Client: The target is an anti-sigma factor antagonist from Gammaproteobacteria, and the binder is a nanobody, numbered here sequentially along its chain.
Target sequence: MSAKNGSGNRWWCSRGTGVGRDKMELTKRVLDNTVVVDIAGSLDTQTAGSAIDALQVHLDTSPDHLLINLSGLDFVSSSGLRVILRAAKRVRAYGGKMKVCGAQGMVKEVLEISGFDRLLELHDEEAQALAAF
Starting nanobody: EVQLVESGGGLVQAGGSLRLSCAASGFTSDDLDMYWYRQAPGKEREWVAAIVFDDFTDYADSVKGRFTISRDNSKNTVYLQMNSLKPEDTAVYYCNVIELYDYGLPANYWGQGTQVTVSS

Computed backbone of the complex, before any changes:
Amino acid sequence: MSAKNGSGNRWWCSRGTGVGRDKMELTKRVLDNTVVVDIAGSLDTQTAGSAIDALQVHLDTSPDHLLINLSGLDFVSSSGLRVILRAAKRVRAYGGKMKVCGAQGMVKEVLEISGFDRLLELHDEEAQALAAF
Amino acid sequence: EVQLVESGGGLVQAGGSLRLSCAASGFTSDDLDMYWYRQAPGKEREWVAAIVFDDFTDYADSVKGRFTISRDNSKNTVYLQMNSLKPEDTAVYYCNVIELYDYGLPANYWGQGTQVTVSS
């Protein structure tokens, strides 16, 4: 099922990719001394392994500040939440700080119901999260 | 039917210890986030401790070093070992379990609570 979060626009599904829930992109940016990781698409059982591997590369440098930006994420399952918690556990282990921002719609709701707002520092916008470091 | 059964509350002198248990049954998922909350008379319910995936644990500042959360996944039971108890720890303690799925929204369940009273 090509399910979409938001306006009902099927733009990225019509570009020859599979259903949106089966695709995930993870990209890195560096802003001063903060590593920002953008996760887009779907973070679920099918994509969690790739997300762990990609994220591990950035965690191996032990960045003092890590920000995970979920503004492009359309879907997250229990397997996806485990990816985020593994990152948090790793960052805590080397004494760094991790924050999360940009969750919208169903993804934001899943994070809140799952108690992640008590376990992690969540911000609505990237700028807010960056300022809070 | 989902059931949460809390036990282990009671009256204890300051400096003493109690161990709370919450047995969870009736869940269809193996992915359970388990929490303890407490509510003192006239106060808002507050988070105490969490144990989630892969035994990631965290604690409220007021209980760090004194309380330990743990679980037995074979029994779906979460424990709260409470040491060095203070009168300020007097509250009804609630088990909170969040059932996680690979689809849909998580489900949130609360126990009925167990009273802990710490005398000075």

Consultant: Every structure and every change in binding discussed here is computed by a structure prediction model, not measured in a lab.

Client: Round one is P106V, in the CDR3 loop. How does valine do in place of proline?

Consultant: P106V is disfavored by the calculation, so the starting design remains the best design so far. P106 packs against V110 and I113 on a target helix. V106 is not placed reliably against the target at all. Both side chains are nonpolar, so greasiness alone does not seem to be enough here; proline's rigidity may matter.

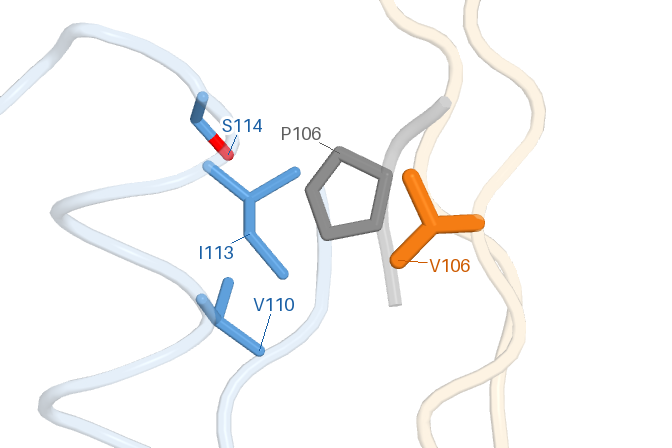
Close-up of P106V, with the old side chain gray, the new one orange and the target's V110, I113 and S114 blue. Here and below, any dashes link polar atoms that lie close in one sampled model; a bond that most other predictions lack is treated as absent in the text.

Client: D102E, also in CDR3, keeps the negative charge and lengthens the side chain. What happens?

Consultant: It comes out ahead in the prediction, and E102 is carried forward. D102 hydrogen-bonds to the target's S78 and S79. E102 keeps both and adds hydrogen bonds to T45 and S77, one of them to the backbone of T45, while also packing against those two residues. Nearby, the binder's Y103 now packs on the target's F75. The likely reason is reach: the longer acid can touch more of this polar patch.

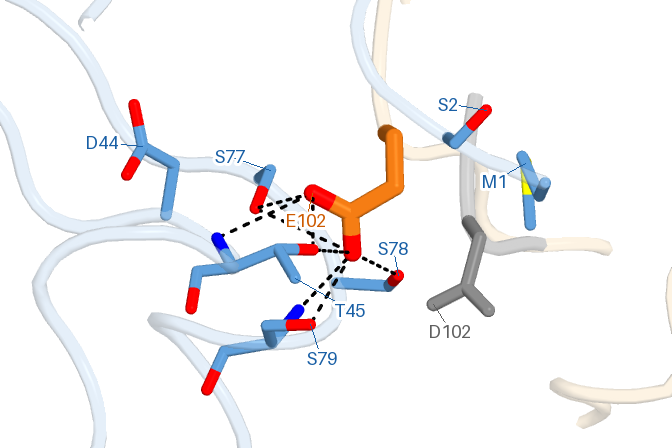
Close-up of D102E, with the target's M1, S2, D44, T45, S77, S78 and S79 drawn.

Client: With E102 in place, the next substitution is L100Y, two residues earlier in CDR3. Does an aromatic ring change anything?

Consultant: The prediction calls it roughly even, so L100 stays. L100 packs on the target's L81 and S114; Y100 keeps both and adds S78. Elsewhere, though, the binder's D31 no longer packs on S78, the backbone hydrogen bond from T57 to R92 disappears, and I98 lets go of I113. The local gain may simply be offset by those losses.

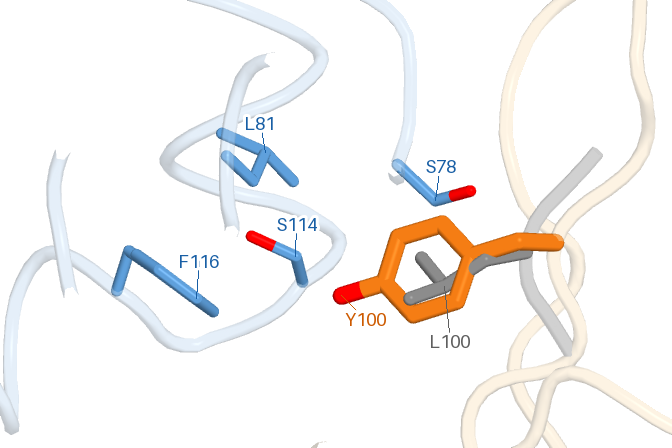
Close-up of L100Y, with the old binder laid onto the new pose and the target's S78, L81, S114 and F116 drawn.

Client: And F53Y, in CDR2, which adds a hydroxyl to the ring?

Consultant: No clear predicted gain or loss, and F53 is kept. F53 packs on the target's R82 and L85, whereas Y53 holds only R82. The binder's I98 and Y103 also lose their packing on I113 and F75. Since the aromatic ring is retained, the contact with R82 may be what keeps the two versions close.

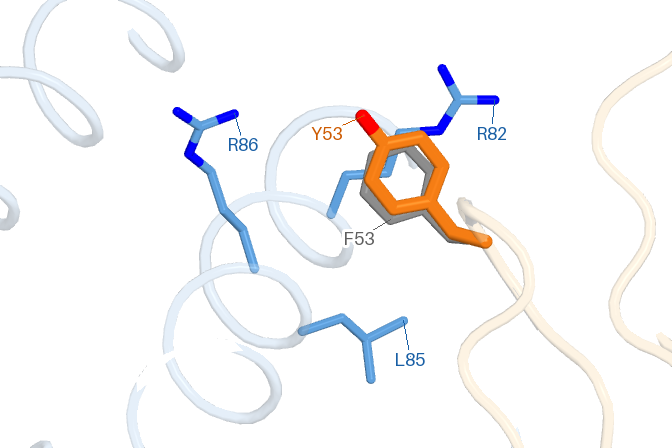
Close-up of F53Y, with the target's R82, L85 and R86 drawn.

Client: Y101T, back in CDR3, replaces a large aromatic with a small polar residue. Where does that land?

Consultant: Behind the best design so far, as a predicted loss. Yet the hydrogen bonding looks intact: residue 101 pairs with the target's S78 backbone to backbone, and T101 adds another bond from its own backbone to S78. What goes missing is packing by its neighbors, L100 on S114 and Y103 on F75. Perhaps the smaller side chain supports the loop less well.

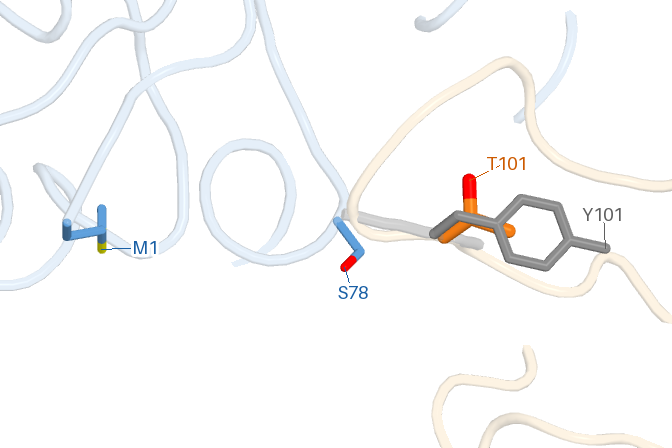
Close-up of Y101T, with the target's M1 and S78 drawn.

Client: Round six returns to position 106 with P106T. Threonine is about valine's size but carries a hydroxyl. How does it compare with proline?

Consultant: It is expected to reduce affinity by a large margin, so P106 stays. As with valine, the packing on the target's V110 and I113 is gone and the new side chain has no dependable placement. A polar group facing two greasy residues is a plausible added cost.

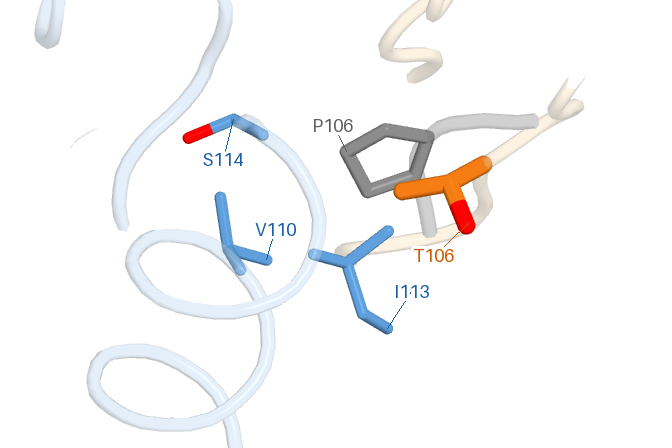
Close-up of P106T, with the target's V110, I113 and S114 drawn.

Client: Now T57I, in CDR2, which trades a small polar side chain for a greasy one.

Consultant: T57I is favored by the calculation, and I57 joins E102 in the best design so far. The contacts do not explain why. The backbone of residue 57 hydrogen-bonds to the target's R92 before and after, and the only other change is a loss: the binder's V52 stops packing on L119.

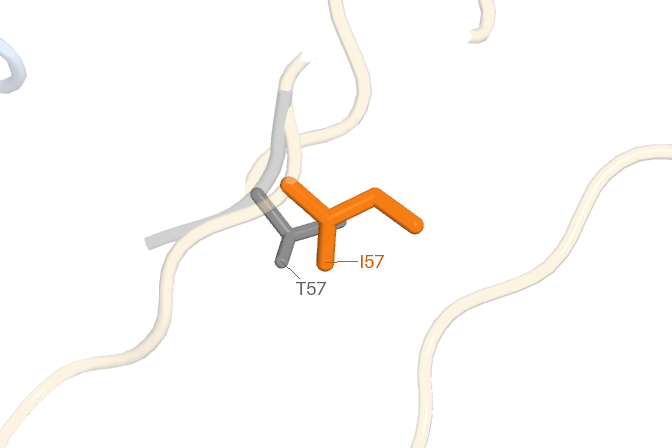
Close-up of T57I, where no target residue is close enough to be drawn.

Client: The same position again, this time I57Q. Does a longer, polar side chain do as well as isoleucine?

Consultant: No, it falls behind in the prediction, and I57 remains. Again the backbone bond to R92 is unchanged, and V52 even regains its packing on L119. The contacts leave this result open as well. All that can be said is that the greasy isoleucine outranks both polar residues tried here.

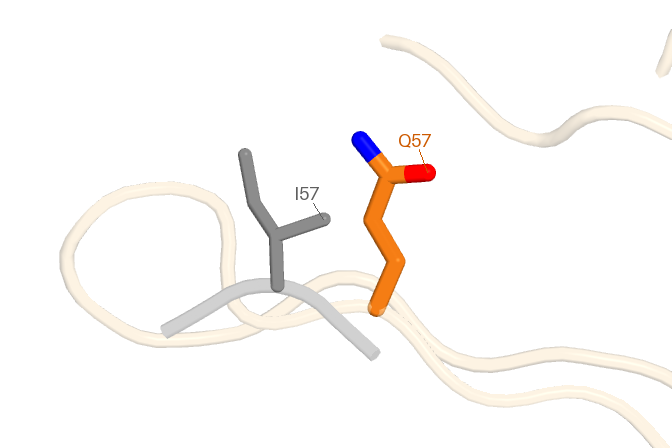
Close-up of I57Q, where no target residue is close enough to be drawn.

Client: F56L, next door in CDR2, stays greasy but loses the ring. What is the effect?

Consultant: A predicted loss, so F56 is retained. F56 spreads across the target's L85, A88, K89, R92 and L119. L56 touches only L85 and K89, although V52 picks up L119. Leucine probably lacks the broad aromatic surface needed to cover this stretch.

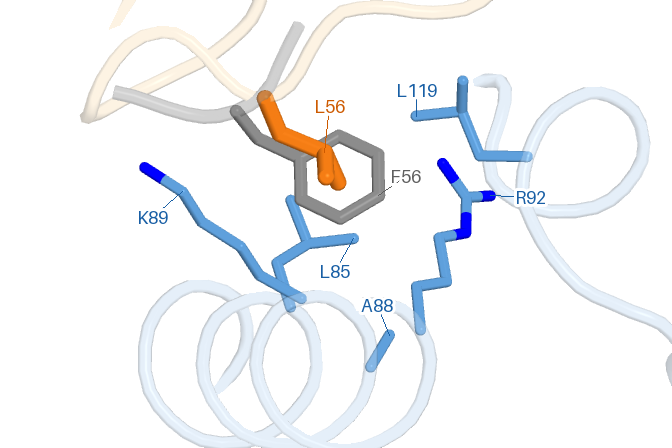
Close-up of F56L, with the target's L85, A88, K89, R92 and L119 drawn.

Client: N108Y, near the end of CDR3, puts a large aromatic where a modest polar residue sits. Is that useful?

Consultant: It is disfavored by the calculation, and N108 stays. N108 has no steady contact with the target, while Y108 packs on I113. So a contact is gained and the ranking still drops, which the contacts listed cannot account for.

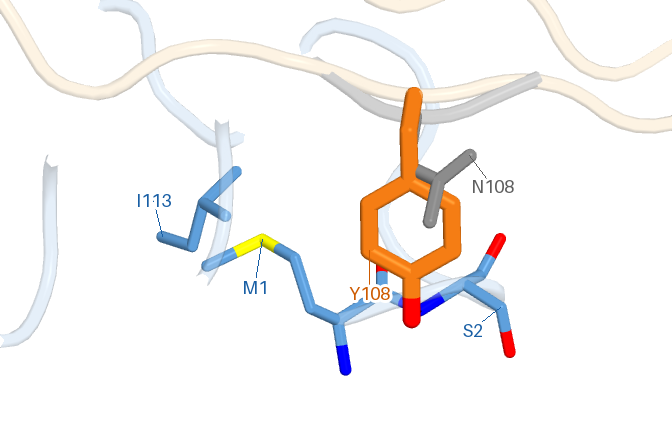
Close-up of N108Y, with the old binder laid onto the new pose and the target's M1, S2 and I113 drawn.

Client: On to CDR1 and D33L, which swaps an acid for a greasy side chain.

Consultant: D33L is expected to enhance affinity, and L33 is carried forward with E102 and I57. D33 only grazes the target's S114 and F116; L33 packs on S114, though the binder's L100 gives up that same residue. One likely factor is that a charge gains little beside F116.

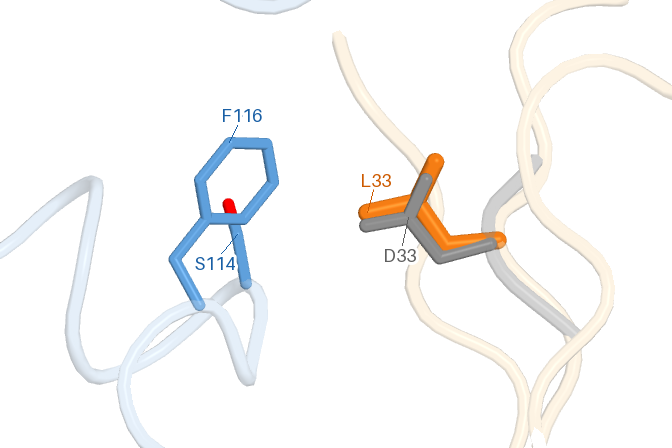
Close-up of D33L, with the target's S114 and F116 drawn.

Client: Then L33A keeps position 33 nonpolar but makes it much smaller. Is the bulk needed?

Consultant: Apparently not: alanine is a further predicted gain, and A33 replaces L33 in the best design so far. A33 itself has only slight contact with S114. Around it, V52 now packs on the target's F116, L100 recovers S114, and the backbone of Y101 adds a hydrogen bond to S78. The smaller side chain may leave room for its neighbors to settle.

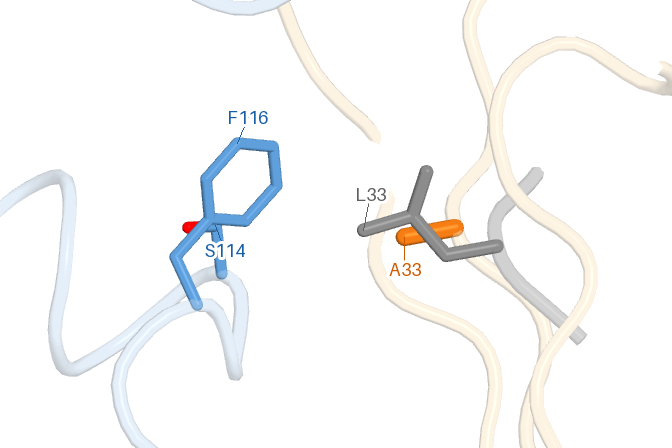
Close-up of L33A, with the target's S114 and F116 drawn.

Client: Y35D is also in CDR1, and the target has an arginine, R118, in this area. Does an acid pay off?

Consultant: It comes out behind, and Y35 stays. D35 does form a salt bridge with R118, and the binder's Y37 gains a hydrogen bond to the same arginine. In exchange, Y35's hydrogen bond to the backbone of S114 and its packing on G115 and L119 vanish, as does V52's packing on F116. The new charge pairing seems not to repay the lost tyrosine contacts.

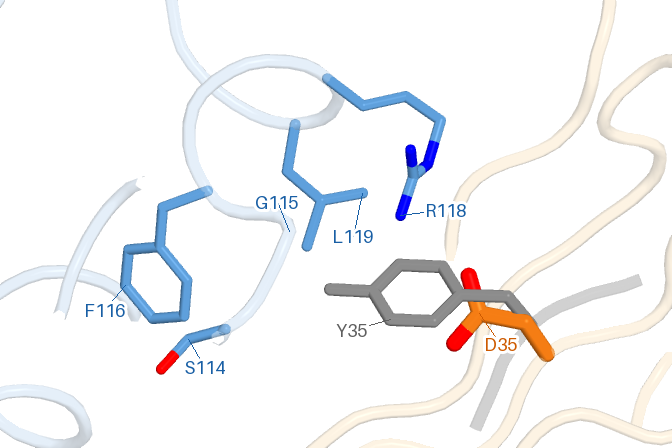
Close-up of Y35D, with the target's S114, G115, F116, R118 and L119 drawn.

Client: L105R, in CDR3, brings in a positive charge. How does it fare?

Consultant: There is no meaningful predicted change, so L105 is kept. L105 packs on the target's E109 and I113. R105 gives up that packing and forms a salt bridge with E109. Opposite charges attract, which plausibly makes up for the lost greasy contact.

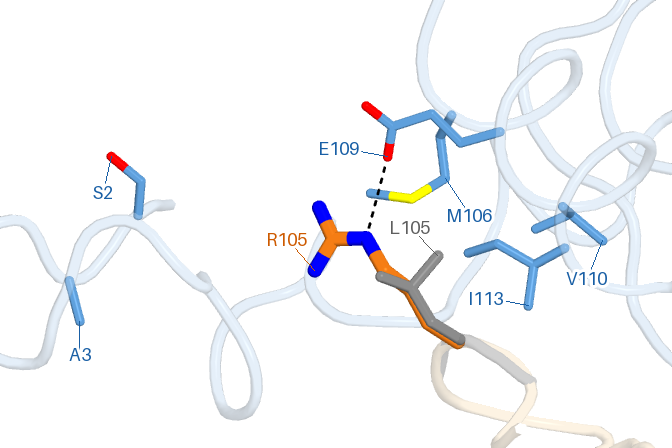
Close-up of L105R, with the target's S2, A3, M106, E109, V110 and I113 drawn.

Client: And Y101M, a long, flexible, greasy side chain at the position where threonine was tried?

Consultant: It ranks level with tyrosine, and Y101 stays. The backbone-to-backbone bond with S78 survives, the second backbone bond to S78 is lost, and E102 gains packing on T45. Methionine is far larger than threonine, so size may matter more here than an aromatic ring.

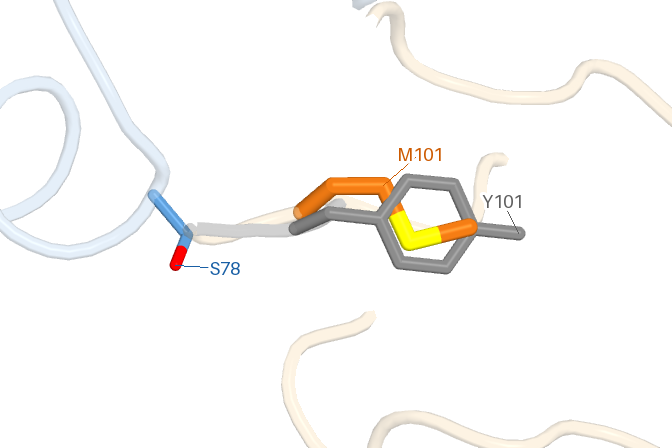
Close-up of Y101M, with the target's S78 drawn.

Client: Which design stands as the overall best?

Consultant: The one carrying D33A, T57I and D102E, with D33A reached by way of leucine. It is predicted to be far better than the starting nanobody.
Final nanobody: EVQLVESGGGLVQAGGSLRLSCAASGFTSDDLAMYWYRQAPGKEREWVAAIVFDDFIDYADSVKGRFTISRDNSKNTVYLQMNSLKPEDTAVYYCNVIELYEYGLPANYWGQGTQVTVSS

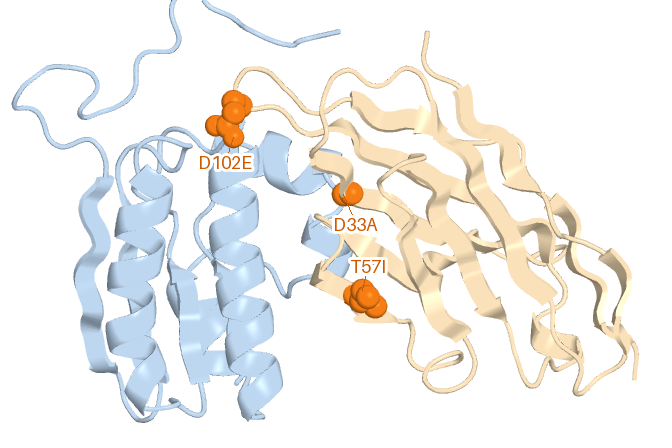
The whole final complex, with the target pale blue, the binder pale orange and the side chains that differ from the start shown as orange spheres.

Client: So what does this target want from a binder?

Consultant: The predictions favor a CDR3 that pairs a long acid with a greasy end. Glutamate at 102 suits the polar patch of T45, S77, S78 and S79 better than aspartate. Proline at 106 suits V110 and I113; valine and threonine are best avoided. Position 105 accepts leucine or arginine, 100 accepts leucine or tyrosine, and 101 prefers tyrosine or methionine to threonine. Tyrosine at 108 is unhelpful, despite its added contact.

In CDR2, a broad aromatic at 56 is favored over leucine, while 53 takes phenylalanine or tyrosine. Isoleucine at 57 beats threonine and glutamine for reasons the contacts do not show. D58 forms a salt bridge with R92, but no substitution tests it.

In CDR1, a small nonpolar residue is favored at 33, and tyrosine at 35 over an acid, even with R118 close by. D31, also untested, bonds to S78 and pairs with R82. The broader caution is that one new contact, even a salt bridge, does not guarantee a better prediction if good packing is lost to get it.